The starting design was a nanobody of 122 residues modelled against acylphosphatase, a small enzyme that hydrolyses acyl phosphates. Structures and binding effects throughout were computed, with nothing measured in the laboratory.

Target sequence: MEKAWAHLFIKGRVQGVFFRAFTRNVAVKLGLNGWVKNLYDGSVEAVFEGDKELIGQAIEHCRMGPPGAYVDDIEVTWEGYSGRERGFEVRY

Starting nanobody: QVQLQESGGGSVQAGGSLKLSCAASGRTFRIYSFGWFRQAPGQDREFVATIPSEDYINYADSVKGRFTISRDNAKNTGYLQMNSLKPEDTAVYYCAADVKREGGPYDDTDYWGQGTQVTVSS

Computed backbone of the complex, before any changes:
């Protein structure tokens, strides 16, 4: 079982569609730690930490997005697991 | 802090109509987006509609053509006009708002109301 930490920048029509609430729900259902927040440039930033395969599933859910979202691109940076994330939170 | 208060729920016969309101109040703020969600007993909360500040309105497939989301920016109020109601529309309806505060650092926060019951009888 391989654990990882992933840092995402989600671009597109992703604010004003409750993307952060969607992302938290995905992470909680998959047992992932991390956080999600809106950025001033209109994108969504997220971190997932946990099982690498489950992080991959979370990223694919984010590509689909909640109803009303239109995801143009997701930039993903992978790093090793450090256990730095506790639970999953929406940041502001 | 921003507070959201839903109103307009109630009981109606199938085929009837209701209009929900969501009034936002609090310190100086701007509503970026209003959203409506619903939760029937024993089910997860589901998306119904969103209306951002731009011309970009979204509906769940199950309500398209029957529900209309709108907003009045002068009153900081969102609305959901529900027509041709069906028993499967029975749920607690929640208003949500994505809010940006004025005069300080950007504080882009989601707020949720306490919900209003809609009951549609056959």
């Amino acid at each position: 079982m391989e654990k990882a930490w992933a840092h995402l920048f989600i671009k597109g029509r992703v604010q004003g569609v409750f993307f952060r609430a969607f992302t938290r729900n995905v992470a909680v259902k998959l047992g992932l730690n991390g956080w999600v927040k809106n950025l001033y440039d209109g994108s969504v930033e997220a971190v997932f930490e946990g099982d690498k395969e489950l992080i991959g599933q979370a990223i694919e859910h984010c590509r689909m997005g909640p109803p009303g979202a239109y995801v143009d691109d997701i930039e993903v940076t992978w790093e090793g697991y450090s256990g730095r994330e506790r639970g999953f939170e929406v940041r502001y | 802090q921003v507070q959201l208060q839903e109103s307009g729920g109630g009981s109606v016969q199938a085929g009837g109509s209701l209009k929900l309101s969501c009034a936002a109040s609090g310190r100086t703020f701007r509503i970026y987006s209003f959203g409506w969600f619903r939760q029937a007993p024993g089910q997860d909360r589901e998306f119904v509609a969103t209306i951002p500040s731009e011309d970009y309105i979204n509906y769940a497939d199950s309500v398209k053509g029957r529900f209309t989301i709108s907003r009045d920016n002068a009153k900081n109020t969102g609305y959901l006009q529900m027509n041709s109601l069906k028993p499967e529309d029975t749920a607690v309806y929640y208003c949500a708002a994505d809010v940006k505060r004025e005069g300080g650092p950007y504080d882009d926060t989601d707020y949720w109301g306490q919900g209003t019951q809609v009951t549609v009888s056959s």

Numbering runs sequentially along each chain and follows no antibody scheme. The nanobody gathered Phe37 (framework), Thr50 (CDR2), and Ala96 and Asp110 (CDR3) around the target's loop residue Phe18. Its Asp98, Asp108 and Asp110 formed salt bridges with the target's helical Arg20. CDR1 lay against target Gly16, CDR2 reached Arg13 and Gly68, and CDR3 extended to Asn38, Tyr40 and Tyr92. All substitutions were in the nanobody, and each variant was built from and compared with the reference, the best design up to that point.

The first variant combined P52L in CDR2, where proline had only grazed target Gly16, with D98E in CDR3, where aspartate had paired with Arg20. It ranked far better and became the reference. Leu52 made little contact, but Glu98 lay against target Gly16 and Phe18 and hydrogen-bonded to their backbone. The extra methylene probably let the carboxylate reach that loop, although neither substitution was tested alone.

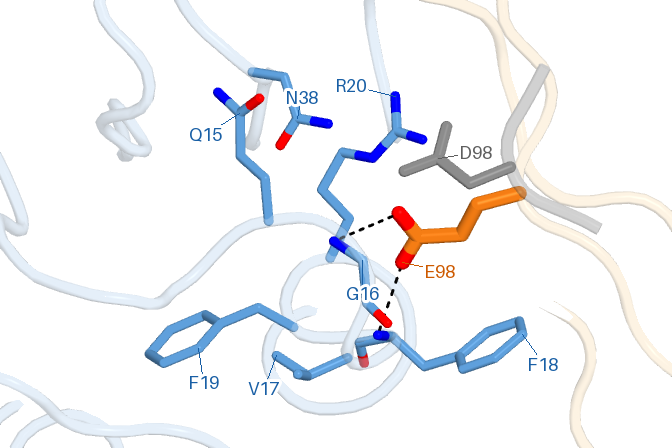
D98E beside target Gly16, Phe18 and Arg20, with the old side chain gray, the new one orange and target residues blue. These views use one predicted model apiece and draw its polar contacts as dashes; the text counts only contacts that most of the models share.

S33F replaced a CDR1 serine hydrogen-bonded to the target's Gly16 backbone, while E98D shortened the glutamate bonded to the same loop. The result ranked far worse, and no reliable binding pose emerged. A bulky ring and a shorter acid may both have disturbed the fit against this loop.

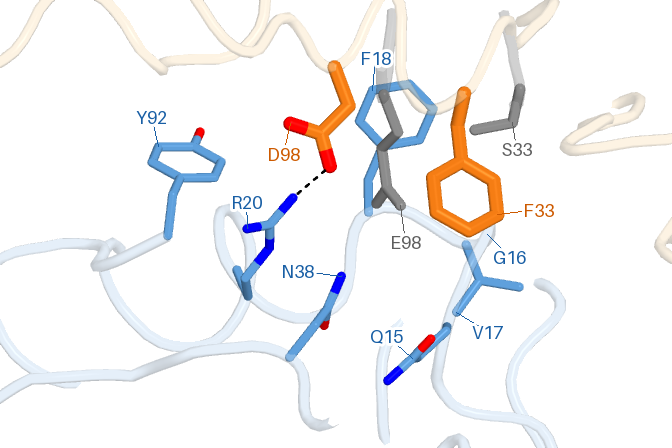
E98D and S33F with target Gly16, Phe18 and Arg20.

G35L enlarged a CDR1 glycine at the edge of target Phe18. Alongside it, Y56F removed the hydroxyl from a CDR2 tyrosine that touched target Arg13, Val17, Gly68 and Tyr70 and hydrogen-bonded to the Gly68 backbone. This pair also ranked far worse, with no dependable placement on the target. Leucine may have crowded the space beside Phe18, though the hydroxyl's share could not be separated.

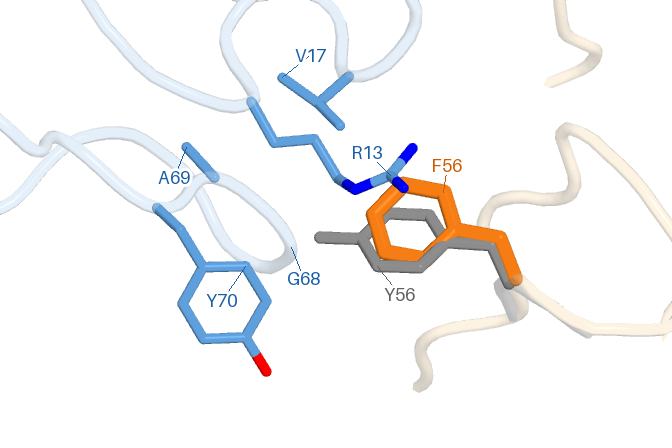
Y56F laid onto the earlier design's pose, near target Arg13, Gly68 and Tyr70.

S33G removed the serine side chain next to target Gly16, and L52I changed the branching of a leucine that brushed Arg13 and Gly16. The ranking was far worse and the pose uncertain. Added flexibility in CDR1 or an awkward branch in CDR2 could have been responsible.

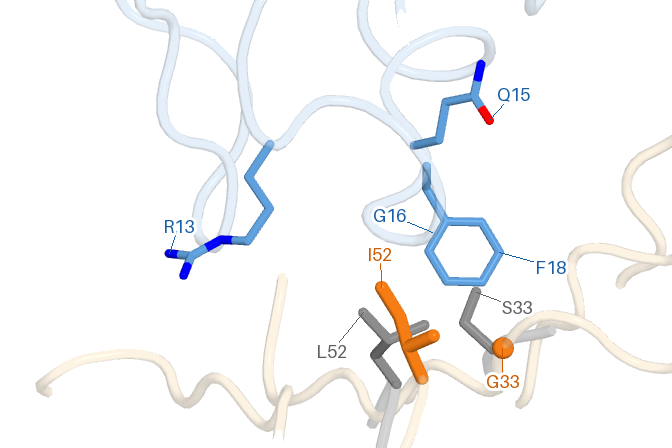
L52I and S33G near target Arg13, Gly16 and Phe18.

L52A trimmed that same leucine, while D108N neutralized a CDR3 aspartate whose backbone hydrogen-bonded to target Arg20. The variant ranked worse. Asn108 kept the bond and rested against Arg20 and Asn38, but Ala52 had no lasting contact. Hydrogen bonds from Ser33 to target Gly16 and from Glu98 to Phe18 disappeared, suggesting a looser hold on the loop.

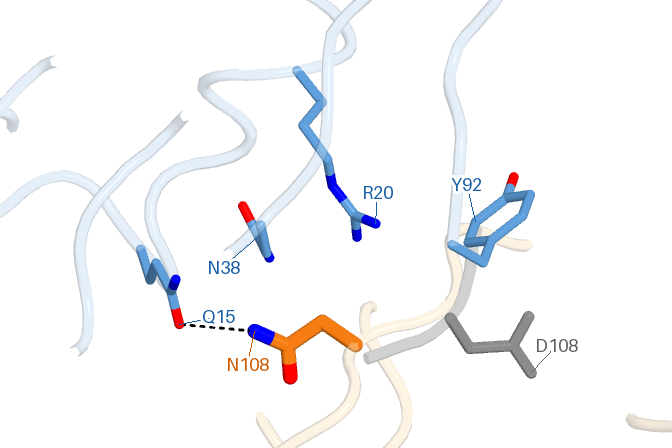
D108N with target Arg20 and Asn38.

F34P altered a CDR1 phenylalanine that hardly met target Phe18, and D107E lengthened a CDR3 aspartate resting on Asn38. Together they ranked far worse. Glu107 fell away from the target. Leu52 and Asn58 gained contacts, but Tyr32 left target Gln15 and Gly16, and Tyr56 lost its bond to Gly68. Proline may have distorted the strand supporting CDR1.

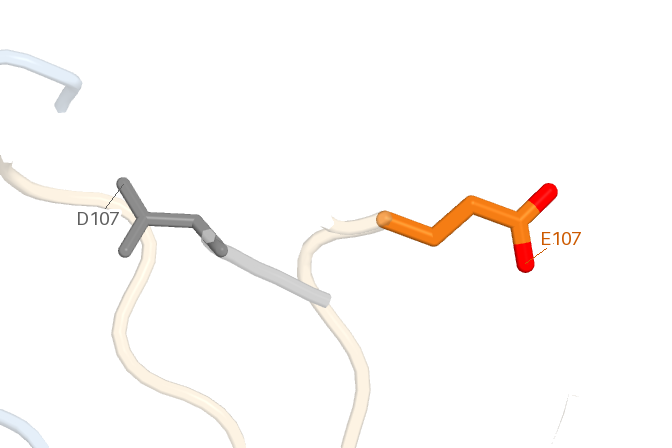
D107E with the old binder laid onto the new pose and no target residue close enough to draw.

Y56S removed the ring spanning target Arg13, Val17, Gly68 and Tyr70, and T109A shortened a CDR3 threonine that skimmed Arg20, Val90 and Tyr92. The ranking was essentially unchanged, and the reference stayed. Ser56 made no persistent contact, while Ala109 settled against target Tyr92. Either the tyrosine's contacts were dispensable or gains elsewhere offset them.

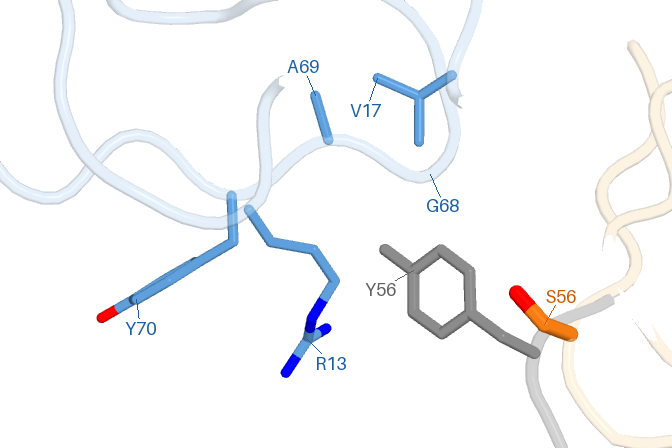
Y56S near target Arg13, Val17, Gly68 and Tyr70.

The same tyrosine and threonine were then changed by Y56R and T109I. This variant ranked better and took over as the reference. Arg56 kept a hydrogen bond to the target's Gly68 backbone and lay against Arg13 despite their like charges, while Ile109 met Tyr92. In the framework, Asp44 gained packing against target Lys29, and the Arg45 backbone bonded to Asn25. A larger nonpolar group against Tyr92 plausibly helped, but the credit could not be divided.

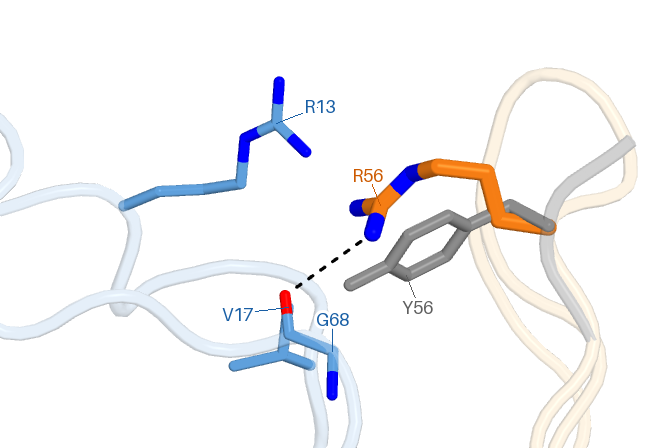
Y56R near target Arg13, Val17 and Gly68, with the old binder laid onto the new pose.

F34L shrank the phenylalanine bordering target Phe18, and N58A shortened a CDR2 asparagine lying on Pro67. The outcome was a worse ranking. Both positions kept their contacts, but Glu98 lost its bond to target Gly16. Residue 34 usually points into a nanobody's core, so the effect may have been indirect.

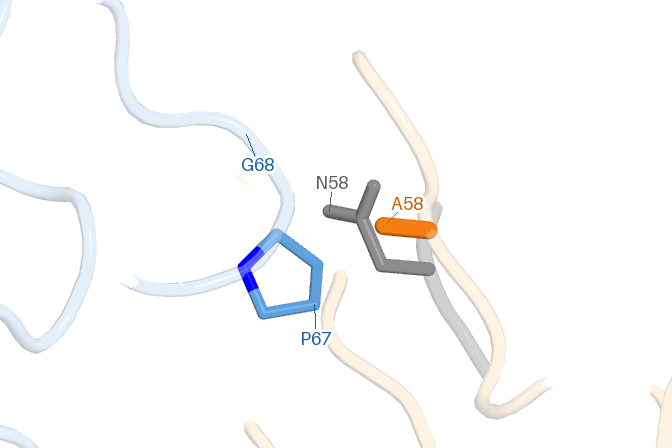
N58A beside target Pro67 and Gly68.

F34L appeared again with T50Y, which enlarged a CDR2 threonine touching target Phe18. This combination ranked worse too. Tyr50 reached Phe18 and Pro67 and bonded to the Pro67 backbone, yet the contacts of Asp44 with target Lys29, Glu98 with Gly16 and Trp112 with Ala21 weakened or vanished. The ring may have shifted the binder, or the cost may have come from Leu34.

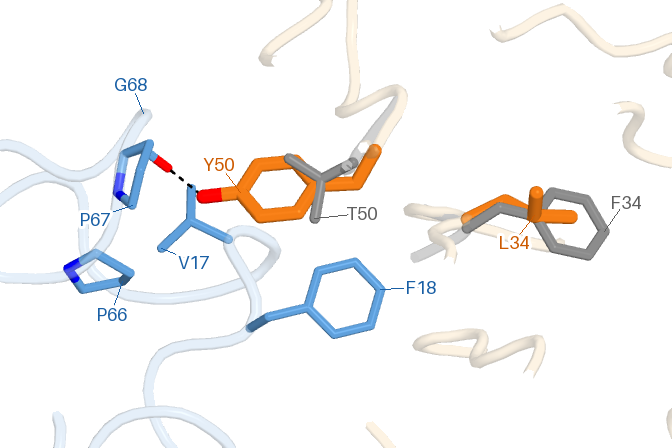
T50Y and F34L with target Phe18 and Pro67.

G35N added a polar side chain to the glycine beside target Phe18, and D108V replaced the aspartate whose backbone held Arg20. The variant ranked far worse and could not be placed with confidence. As with leucine, position 35 may have lacked room, although valine could also have contributed.

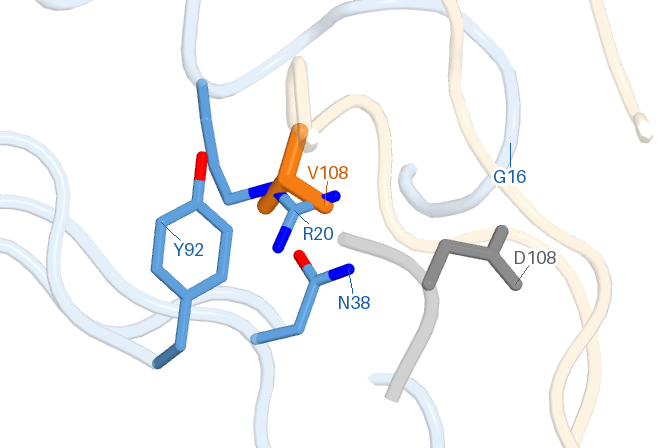
D108V laid onto the earlier design's pose, near target Arg20 and Asn38.

S33D put a charge on the serine that now touched target Phe18 and bonded to Gly16, while Y106Q replaced a CDR3 tyrosine resting on Tyr40. They ranked worse. Asp33 stayed on Phe18 without the bond, Gln106 scarcely reached Tyr40, and Glu98 also lost its bond to Gly16. A second carboxylate near Glu98 may have suited this loop poorly.

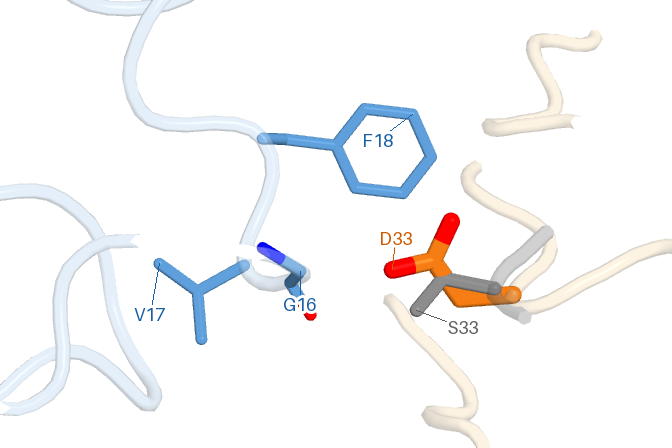
S33D beside target Gly16, Val17 and Phe18.

N58K lengthened the asparagine on target Pro67, and A97G stripped the methyl from a CDR3 alanine marginally touching Phe18. A far worse ranking followed. Lys58 touched both Pro67 and Gly68, and Arg45 lost its bond to target Asn25. These modest changes did not explain so large a drop.

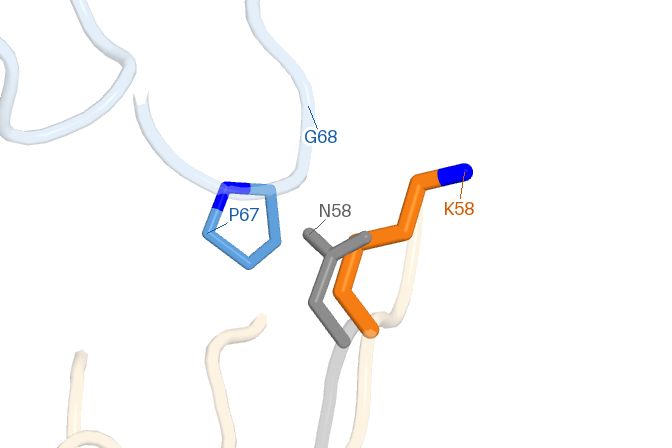
N58K next to target Pro67 and Gly68.

A96H enlarged an alanine pressed against target Phe18, and D110M removed an aspartate that paired with Arg20 and bonded through its backbone to Tyr92. This ranked far worse, leaving no trustworthy pose. Crowding at Phe18 and the loss of a charge partner for Arg20 were both plausible causes.

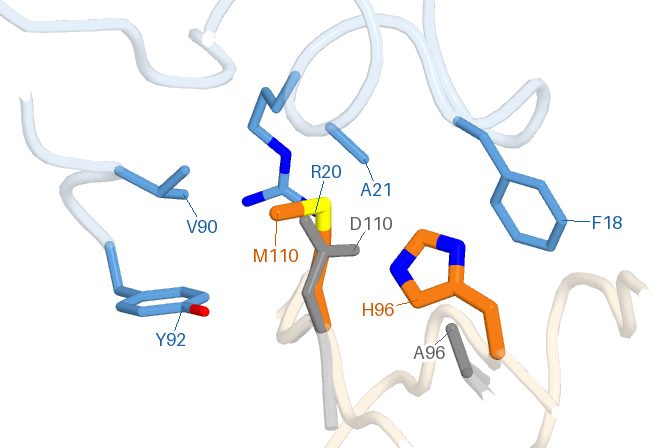
D110M and A96H with target Phe18, Arg20 and Tyr92.

L52V shortened the leucine, which by now lay on target Val17 and Phe18, and N58D made the asparagine on Pro67 acidic. The pair ranked worse. Val52 shifted to Gly16 and Asp58 to Gly68, while Arg56 traded its bond to Gly68 for one to Gln15. Valine probably lacked leucine's reach toward the nonpolar Val17 and Phe18.

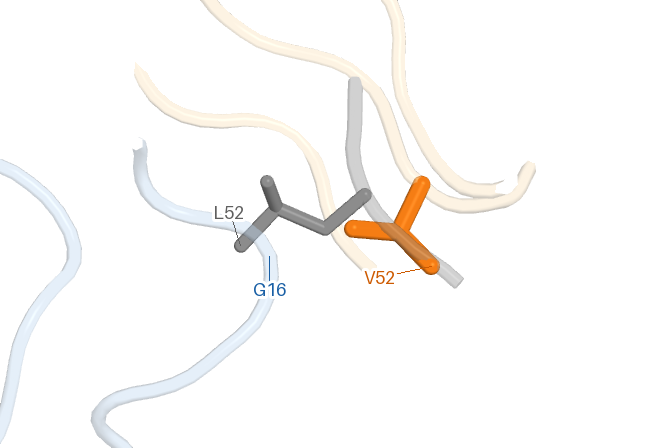
L52V near target Gly16, with the old binder laid onto the new pose.

F34I changed the phenylalanine on the fringe of target Phe18, and A96M extended the alanine directly against it. Again the ranking was worse. Met96 added a contact with target Ala21, but Glu98 lost a bond to Val17, Arg45 lost its bond to Asn25, and Tyr106 left Tyr40. Extra bulk or altered core packing may have displaced the binder.

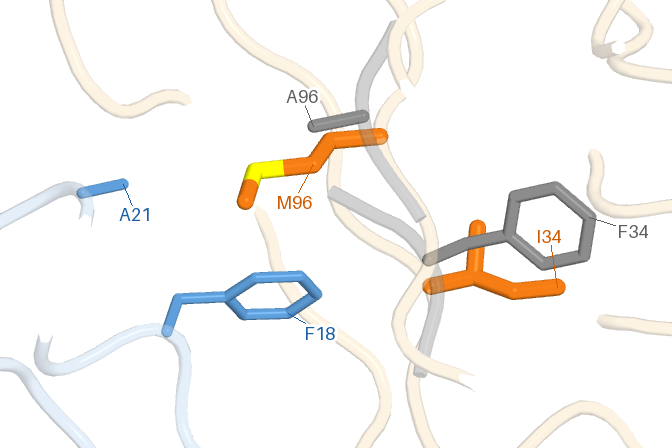
A96M and F34I with target Phe18 and Ala21.

Y106G removed the tyrosine side chain on target Tyr40, and D108L made the aspartate bonded through its backbone to Arg20 nonpolar. The variant ranked better and became the reference. Gly106 had no sustained contact, Leu108 kept the backbone bond, and Glu98 lost its bond to Gly16. The contacts offered no explanation for the gain; glycine may have eased the shape of CDR3.

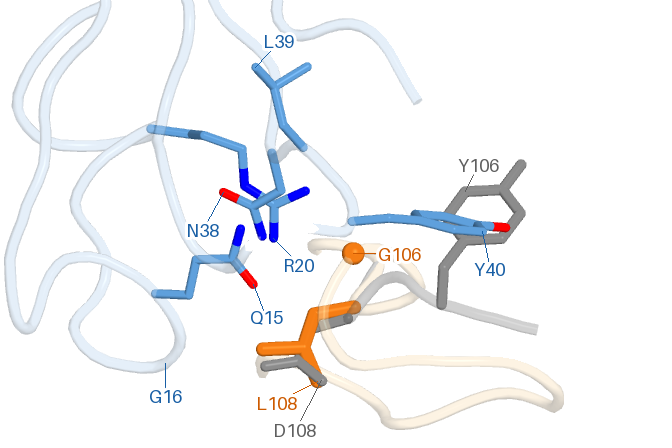
D108L and Y106G near target Arg20, Asn38 and Tyr40.

G106T gave a side chain to that glycine, which stood clear of the target, and L108V shortened the leucine bonded to Arg20. These substitutions ranked worse. Thr106 remained out of contact and Val108 kept the backbone bond, but Tyr32 left target Gly16. Two β-branched residues may have constrained CDR3 unfavorably.

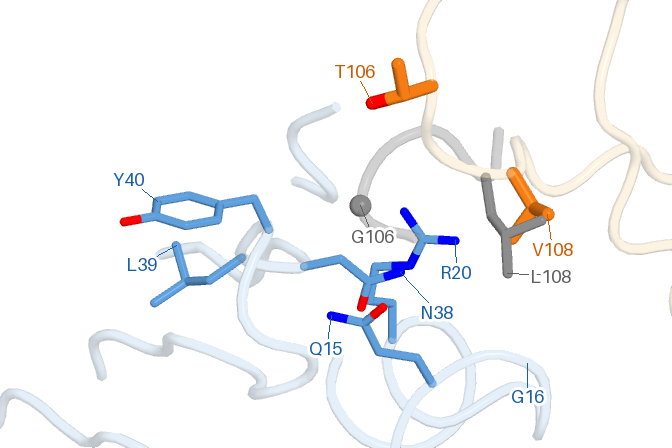
L108V and G106T near target Arg20, Asn38 and Tyr40.

The best design overall carried P52L, Y56R, D98E, Y106G, D108L and T109I. It ranked far better than the start, and its interface was predicted with confidence.

Final nanobody: QVQLQESGGGSVQAGGSLKLSCAASGRTFRIYSFGWFRQAPGQDREFVATILSEDRINYADSVKGRFTISRDNAKNTGYLQMNSLKPEDTAVYYCAAEVKREGGPGDLIDYWGQGTQVTVSS

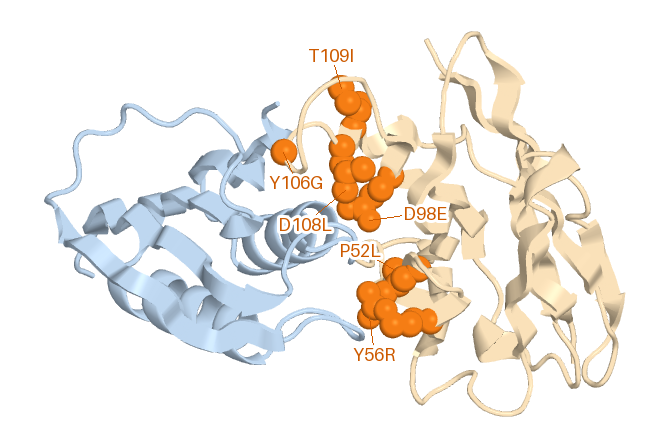
The final complex, with the target pale blue, the binder pale orange and side chains that differ from the start as orange spheres.

The predictions favored a binder that enclosed target Phe18 with aromatic Phe37, nonpolar Leu52 and the small Ser33, Thr50 and Ala96. Glu98 supplied an acid long enough to reach the target's Val17 and Phe18 backbone while pairing with Arg20, which also engaged Asp110 and the backbone of Leu108. At the edges, the favored design had nonpolar Ile109 against target Tyr92, Phe47 and Asn58 on Pro67, and a hydrogen-bond donor at position 56 for Gly68. Contact with target Tyr40 and an acid at binder position 108 appeared dispensable.

Because substitutions came in pairs, the cautions are inferences. The predictions disfavored added bulk at binder positions 33, 35, 50 and 96, replacement of Ser33, Phe34, Leu52 or Asn58, and loss of the acid at 110. Extra contacts at the rim did not appear to compensate for a disturbed fit around the target's Gly16 to Phe18 loop and Arg20.